Side-chain replacements in a minibinder directed at a Marinomonas YraN family protein

The starting design was a 77-residue helical minibinder that lay with helices 1 and 3 against a YraN family protein from Marinomonas, covering a patch of strand, loop and helix. All structures were predicted, and each effect reflects a model's rating of the interface rather than a measurement.

Target sequence: MQRKQAQTNDLPLKKTIGNQAEKLAKLFLENENLTFIENNFLCQFGEIDLIFTDSNSIIFVEVRYRSSKSRGSAAESITLSKQRKVSKSAQYWLKKQQLELSPIRFDAILFDGEVSINNLNWIKAIF

Starting binder sequence: MNREVERAFRLMMLVARAVRKESDDEELDRIVDKYLKEFRRIVRESKGDSPEELLQKLRELFEEFMKAVRERLAELQ

The two are predicted to dock like this:
């Protein structure tokens, strides 16, 4: 394979902005005393954008962005179907790591407008 | 209590793996090696500790490990 698929020149703009949002979210959370474990976990039930620990809990983080719209908070954008997929994916991940009994939390990072620290909203325990 | 020690070790290994995947930095490698070695030493030498005392030592070590990693990563910016 000559190069990774995510590095092609014809990547959609949405994917490029999404990658920037995830990188900025990771840096932000590291500066908030969370420690990075893994990004872009994919399994049969769905995917998880970022996984962190705070020494006690495993924190699963959804990263969302949207261009300047009059929409509500990120919590209003996360459907019950998405919540179920994220929960199943988290349990699958915990089983693989043999961490099934760990305390867990689900957070979101929302960028409302441009992907920047000033537009970042960290919502803890969204569900 | 052995399950809590195993959990602490798995978390430390997950952070160590993430660090090594994200960076080729030799100082980060030394930090990882130092703290994994110290974790194993604390468990090995815990004969006089209650389970609660052992777990507290390992939590403090993990917090020191995570701080050392974050500080070195900040230096590399």
């Amino acid at each position: 394979m000559q190069r990774k698929q995510a590095q092609t020149n014809d990547l959609p703009l949405k994917k490029t902005i999404g990658n920037q949002a995830e990188k900025l979210a990771k840096l932000f959370l590291e500066n908030e005393n969370l420690t990075f474990i893994e990004n872009n976990f994919l399994c049969q039930f769905g995917e998880i954008d970022l996984i962190f620990t705070d020494s006690n809990s495993i924190i699963f983080v959804e990263v969302r962005y949207r261009s300047s719209k009059s929409r509500g908070s990120a919590a209003e954008s996360i459907t019950l179907s998405k919540q179920r997929k994220v929960s199943k994916s988290a349990q699958y991940w915990l089983k693989k790591q043999q961490l099934e009994l760990s305390p867990i939390r689900f957070d979101a990072i929302l960028f409302d407008g441009e992907v920047s620290i000033n537009n970042l909203n960290w919502i803890k325990a969204i569900f | 209590m052995n399950r809590e020690v195993e959990r602490a070790f798995r978390l430390m290994m997950l952070v160590a793996r993430a660090v090594r995947k994200e960076s080729d930095d030799e100082e980060l490698d030394r930090i990882v090696d130092k703290y994994l070695k110290e974790f194993r030493r604390i468990v090995r030498e815990s004969k006089g500790d209650s389970p609660e005392e052992l777990l507290q030592k390992l939590r403090e070590l993990f917090e020191e490990f995570m701080k050392a990693v974050r500080e070195r990563l900040a230096e590399l910016q």

Along binder helix 1, Arg7 and Arg10 hydrogen-bonded to target loops, Leu14 rested on target Ile37, Trp93 and Gln97, and Glu22 formed a salt bridge with target Lys26. From helix 3, Phe62 and Met66 lay against target Ser55, and Arg70 reached target Asn33. Each variant was made from the best design so far, termed the template. All replacements were in the binder.

(1) Glutamine in place of Ala8, with isoleucine in place of Leu36, was predicted to improve binding. Gln8 on helix 1 grazed target Ser55, where alanine had made no lasting contact, and position 36 on helix 2 stayed outside the interface. Binder Arg7 gained a hydrogen bond to target Asn56, and binder Leu11 settled against target Thr53, suggesting an indirect benefit from either replacement or both. This variant became the template.

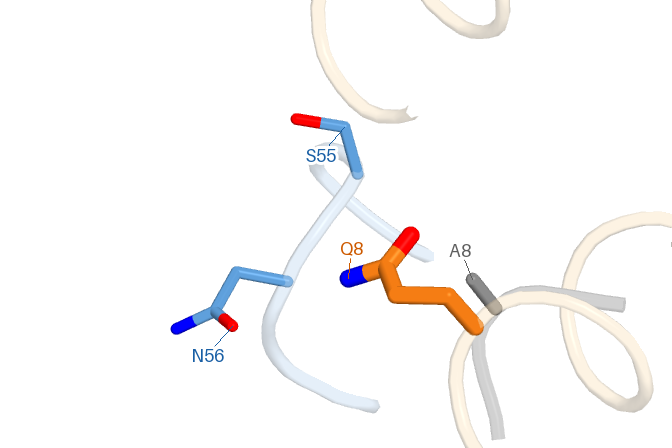
Glutamine in place of Ala8 near target Ser55 and Asn56, with the old side chain gray, the new one orange and target residues blue. Throughout, dashed lines are the polar contacts of just the one model drawn; only those that persist from model to model count as bonds in the text.

(2) Lysine in place of Arg17 and glycine in place of Glu22 left predicted binding about the same. Helix 1 lost a marginal contact with target Gln97 at position 17, and both the salt bridge to target Lys26 and the packing against target Phe36 at position 22. The salt bridge apparently contributed little, as is common for exposed ion pairs. The template was kept.

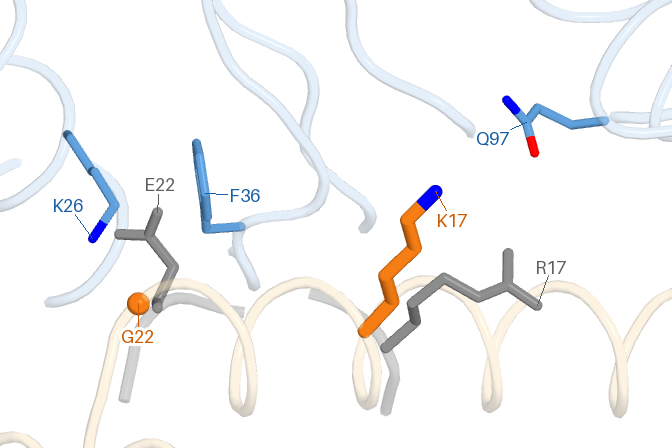
Glycine in place of Glu22 and lysine in place of Arg17, with target Lys26, Phe36 and Gln97.

(3) With leucine in place of Arg10 and glutamine in place of Val15, the variant scored far below the template. Arg10 had hydrogen-bonded to the backbone and side chain of target Gln98, which a leucine side chain cannot do. The binder adopted another pose, with Leu10 against target Asn56, Ser57, Ile58 and Pro103, while position 15 left target Thr35. Either loss could have caused the shift.

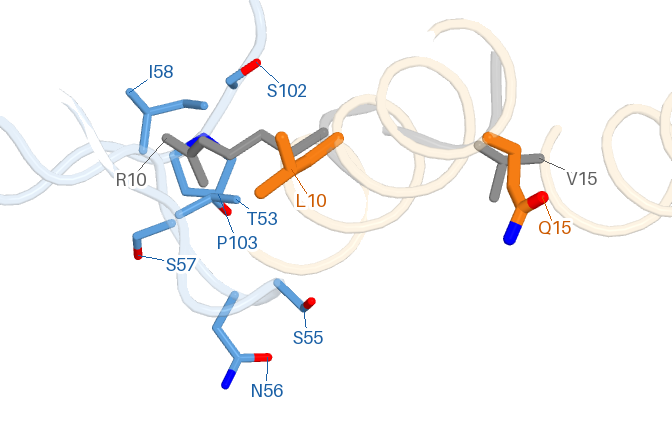
Leucine in place of Arg10 and glutamine in place of Val15, with the old binder laid onto the new pose near target Asn56, Ile58 and Pro103.

(4) For glutamate in place of Arg10 and glutamine in place of Arg17, the predicted effect was strongly negative. The binder could no longer be placed reliably. Arg17 had only brushed target Gln97, so the likelier cause was at position 10, where a carboxylate could not donate the hydrogen bonds that arginine had offered target Gln98.

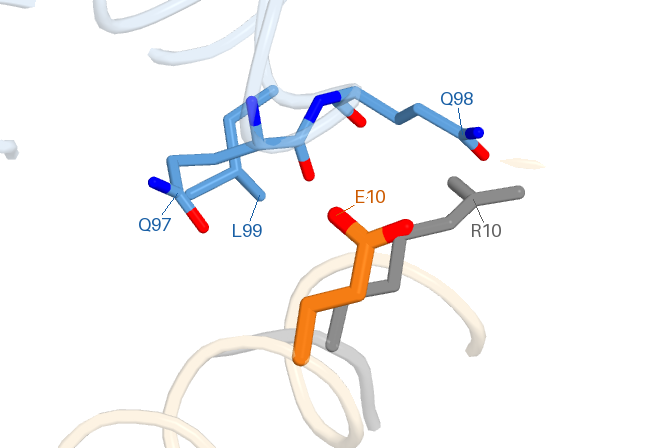
Glutamate in place of Arg10, laid onto the template's pose beside target Gln97, Gln98 and Leu99.

(5) Aspartate in place of Leu14, together with leucine in place of Met66, was predicted to impair binding severely. No dependable pose emerged. Leucine preserved the nonpolar character of Met66, which had covered target Thr35 and Ser55. Aspartate was the more probable culprit, since the original pose would have pressed its charge against hydrophobic target Ile37 and Trp93.

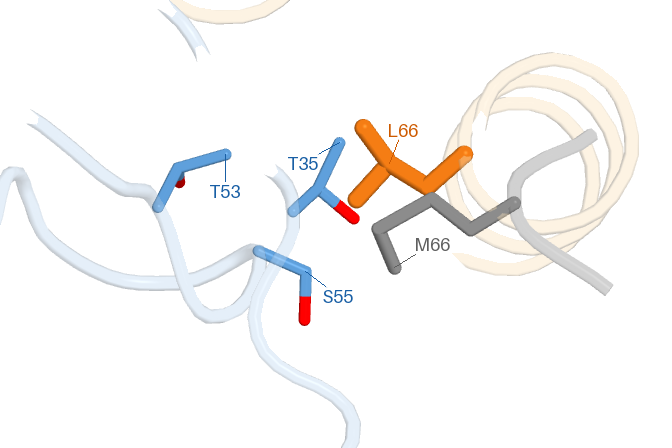
Leucine in place of Met66, with target Thr35, Thr53 and Ser55.

(6) The variant carrying leucine in place of Gln8 and tyrosine in place of Arg10 scored far below the template. The pose changed, and position 8 lost its light contact with target Ser55. Tyr10 hydrogen-bonded to target Thr53 instead of Gln98 and lay against target Ser55 through Ile58, Ser102 and Pro103. This extensive packing evidently did not make up for the original arrangement.

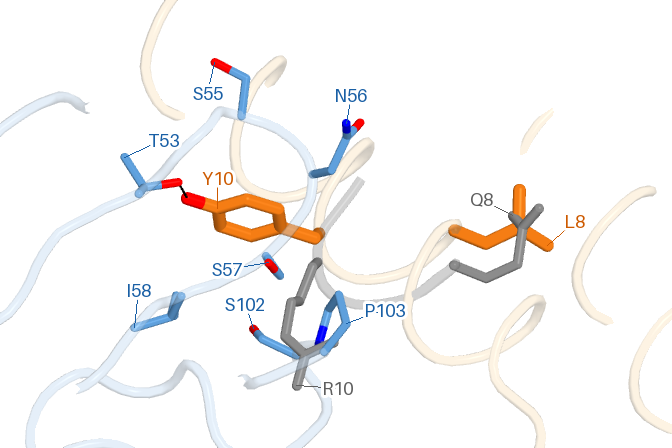
Tyrosine in place of Arg10 and leucine in place of Gln8, with the old binder laid onto the new pose near target Thr53, Ile58 and Pro103.

(7) Serine in place of Ala18 and glutamine in place of Glu22 had a positive predicted effect. On helix 1, Ser18 kept alanine's packing against target Ile37 and added hydrogen bonds to the backbone of target Phe36 and Ile37. Gln22 stayed against Phe36 and exchanged the salt bridge to target Lys26 for a hydrogen bond. A small hydroxyl group satisfying exposed strand backbone was a plausible source of the gain, although neither replacement was tested alone. Both were carried forward.

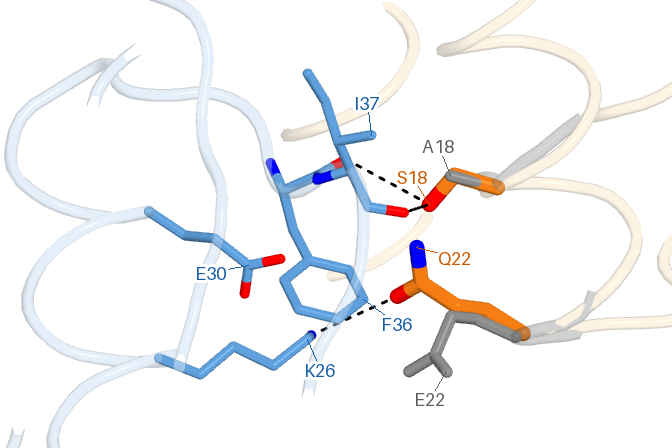
Glutamine in place of Glu22 and serine in place of Ala18, with target Lys26, Glu30, Phe36 and Ile37.

(8) With glycine in place of both Ala16 and Phe62, the variant scored above the template. Position 16 had no stable target contact before or after, and position 62 on helix 3 went from packing against target Ser55 to skimming it. Binder Arg3, Leu11 and Met66 gained contacts with target Leu101, Asn56 and Thr53, respectively, while Met66 left target Asp54. Removing bulk may have let the helices settle more favorably, despite glycine's usual cost to helix stability. This variant became the template.

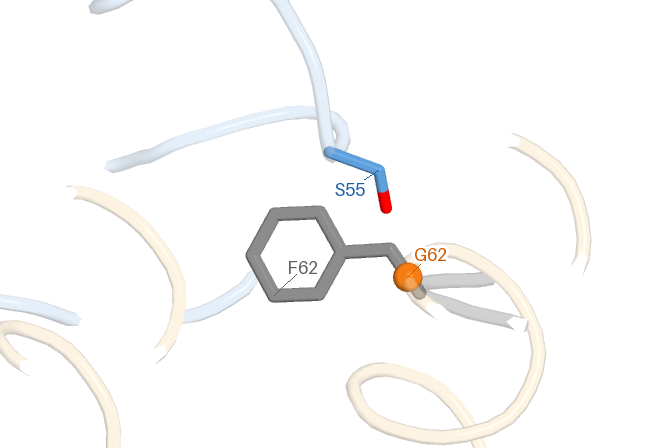
Glycine in place of Phe62, with target Ser55.

(9) Lysine in place of both Glu63 and Arg70 had a neutral predicted effect. On helix 3, position 63 still grazed target Ser55. Arg70 had lain against target Glu30, Asn33 and Thr35 and hydrogen-bonded to Thr35, whereas Lys70 simply hydrogen-bonded to Asn33, which seemed to serve about equally well. The template was retained.

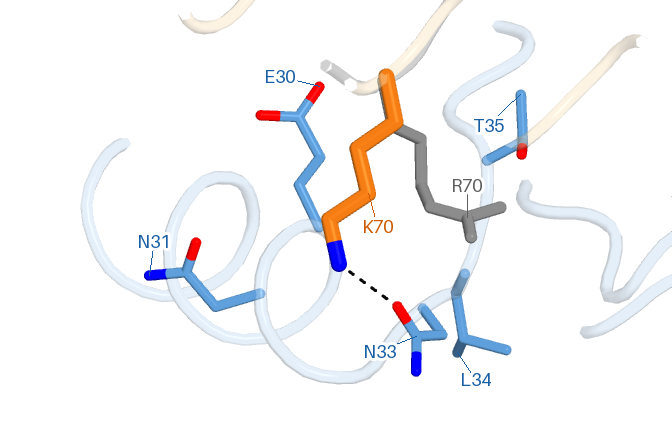
Lysine in place of Arg70, with target Glu30, Asn33 and Thr35.

(10) Threonine in place of Val69 and phenylalanine in place of Arg70 scored about level with the template. Position 69 remained off the interface, Phe70 kept only the packing against target Glu30, and binder Gln22 lost its hydrogen bond to target Lys26. The polar contacts of positions 22 and 70 thus appeared dispensable. Neither replacement was adopted.

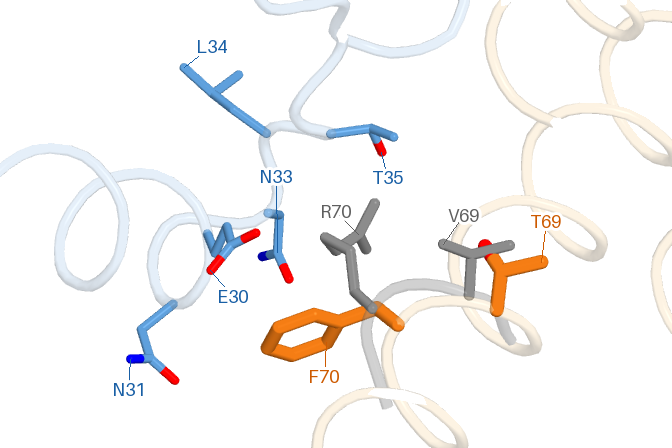
Phenylalanine in place of Arg70 and threonine in place of Val69, with target Glu30, Asn33 and Thr35.

(11) Alanine in place of Val19 and glycine in place of Met66 made little difference to predicted binding. Position 19 engaged the target in neither form. Methionine's packing against target Thr35, Thr53 and Ser55 largely vanished, but the backbone of binder Gly62 gained a hydrogen bond to Ser55, possibly in compensation. The template stood.

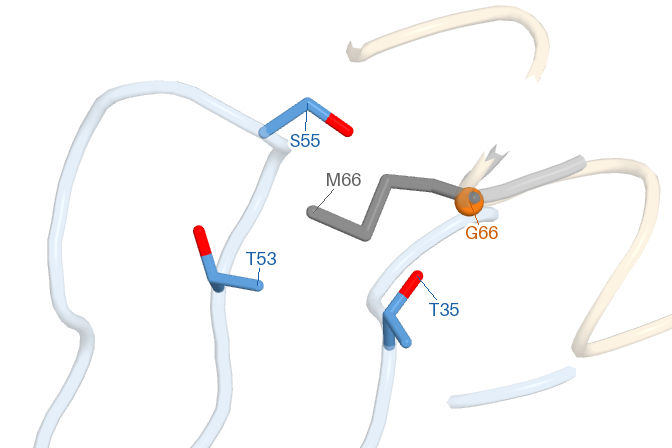
Glycine in place of Met66, with target Thr35, Thr53 and Ser55.

(12) For alanine in place of Leu14 and histidine in place of Gln22, the predicted effect was negligible. Ala14 lost target Trp93 and only skimmed Ile37, Gln97 and Leu99. His22 stayed against target Phe36 without bonding to Lys26, and binder Ser18 lost its bond to the Phe36 backbone. Perhaps offsetting this, binder Arg10 gained packing against target Leu99, and binder Arg17 hydrogen-bonded to target Gln97. The template was unchanged.

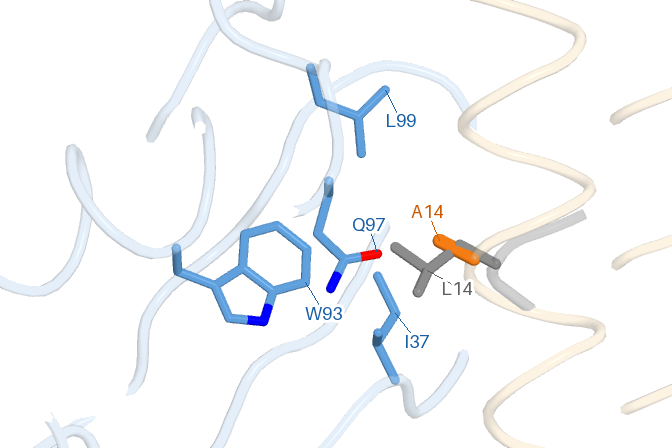
Alanine in place of Leu14, with target Ile37, Trp93, Gln97 and Leu99.

(13) The variant with lysine in place of both Arg17 and Arg70 scored on a par with the template. Position 17 lost its faint contact with target Gln97, and Lys70 again traded arginine's broader contacts for a hydrogen bond to target Asn33. Both sites seemed tolerant of these charge-preserving replacements, which were not carried forward.

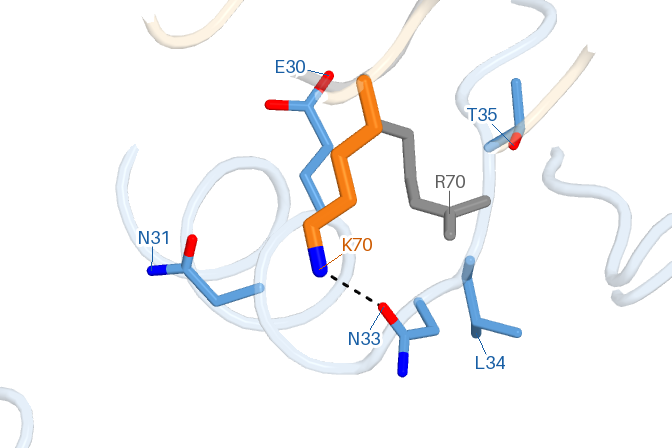
Lysine in place of Arg70, beside target Glu30, Asn33 and Thr35.

(14) Leucine in place of Arg10, combined with aspartate in place of Leu14, was predicted to impair binding greatly. No reliable pose was found. The pair removed the hydrogen-bond donor for target Gln98 and put a charge where leucine had met target Ile37 and Trp93. The result agreed with variants 3 and 5 but did not separate the two effects.

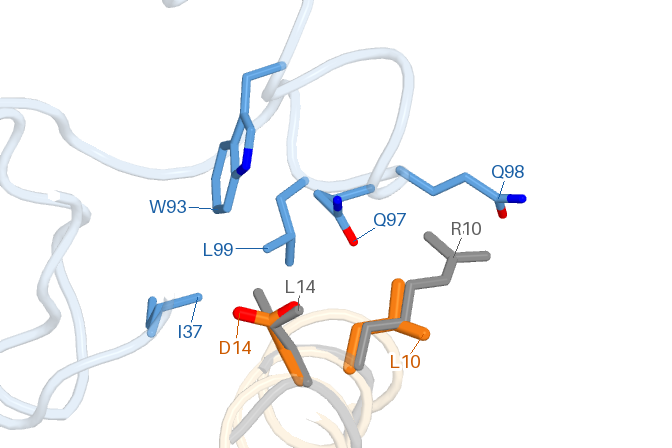
Aspartate in place of Leu14 and leucine in place of Arg10, laid onto the template's pose near target Ile37, Trp93 and Gln98.

(15) Glutamate in place of Arg17 and leucine in place of Gln77 left predicted binding essentially unaltered. Glu17 made no lasting contact, and the terminal Leu77 rested on target Leu27 as glutamine had, with no evident reward for its hydrophobicity. Binder Arg10 lost its bond to the backbone of target Gln98 but kept the one to the side chain. The template was kept.

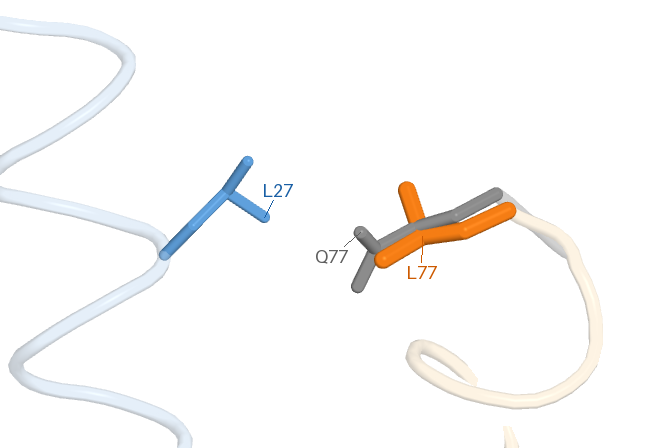
Leucine in place of Gln77, with target Leu27.

(16) With glutamine in place of Arg59 and glycine in place of Met66, the variant roughly matched the template. Position 59 on helix 3 lay outside the interface. As in variant 11, the loss of methionine's packing came with a possibly compensating hydrogen bond between the binder's Gly62 backbone and target Ser55. Neither replacement was retained.

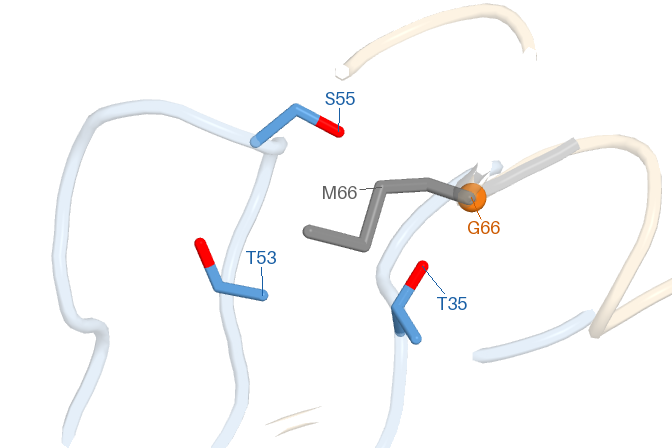
Glycine in place of Met66, beside target Thr35, Thr53 and Ser55.

The best design overall was variant 8, which scored far above the starting design and had a confidently predicted interface. It had accumulated Gln8, Gly16, Ser18, Gln22, Ile36 and Gly62.

Final binder sequence: MNREVERQFRLMMLVGRSVRKQSDDEELDRIVDKYIKEFRRIVRESKGDSPEELLQKLRELGEEFMKAVRERLAELQ

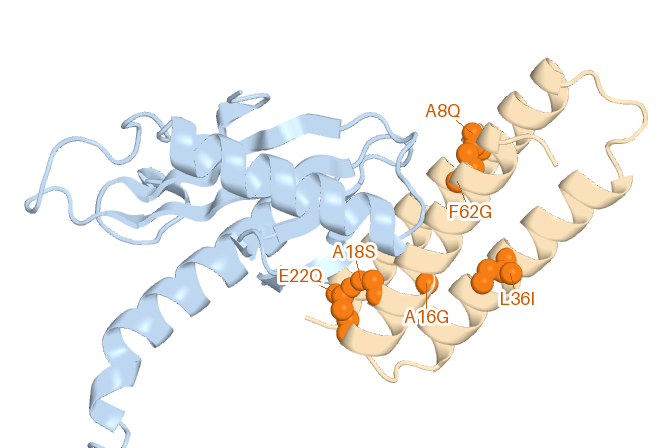
The final complex, with the target pale blue, the binder pale orange and side chains that differ from the start as orange spheres.

Taken together, the predictions favored an interface carried by binder helix 1. Arginine was preferred at position 10, donating hydrogen bonds to target Gln98; every variant lacking it fell far behind, although each carried a second replacement. Position 14 suited a nonpolar side chain facing target Ile37 and Trp93, with alanine tolerated as well as leucine. Serine at 18, bonded to the target's strand backbone, was favored jointly with glutamine at 22. Binder Arg7, bonded to target Asn56 and Ser102, and binder Leu11, against target Thr53, Ser55 and Asn56, were never varied.

On helix 3, bulk appeared unnecessary opposite target Ser55: glycine at 62 was favored together with glycine at 16, and glycine at 66 was then tolerated. Binder positions 17, 22 and 70 accepted varied chemistry. The predictions argued chiefly against replacing Arg10 or putting aspartate at 14 and, less certainly, against glutamine in place of Val15.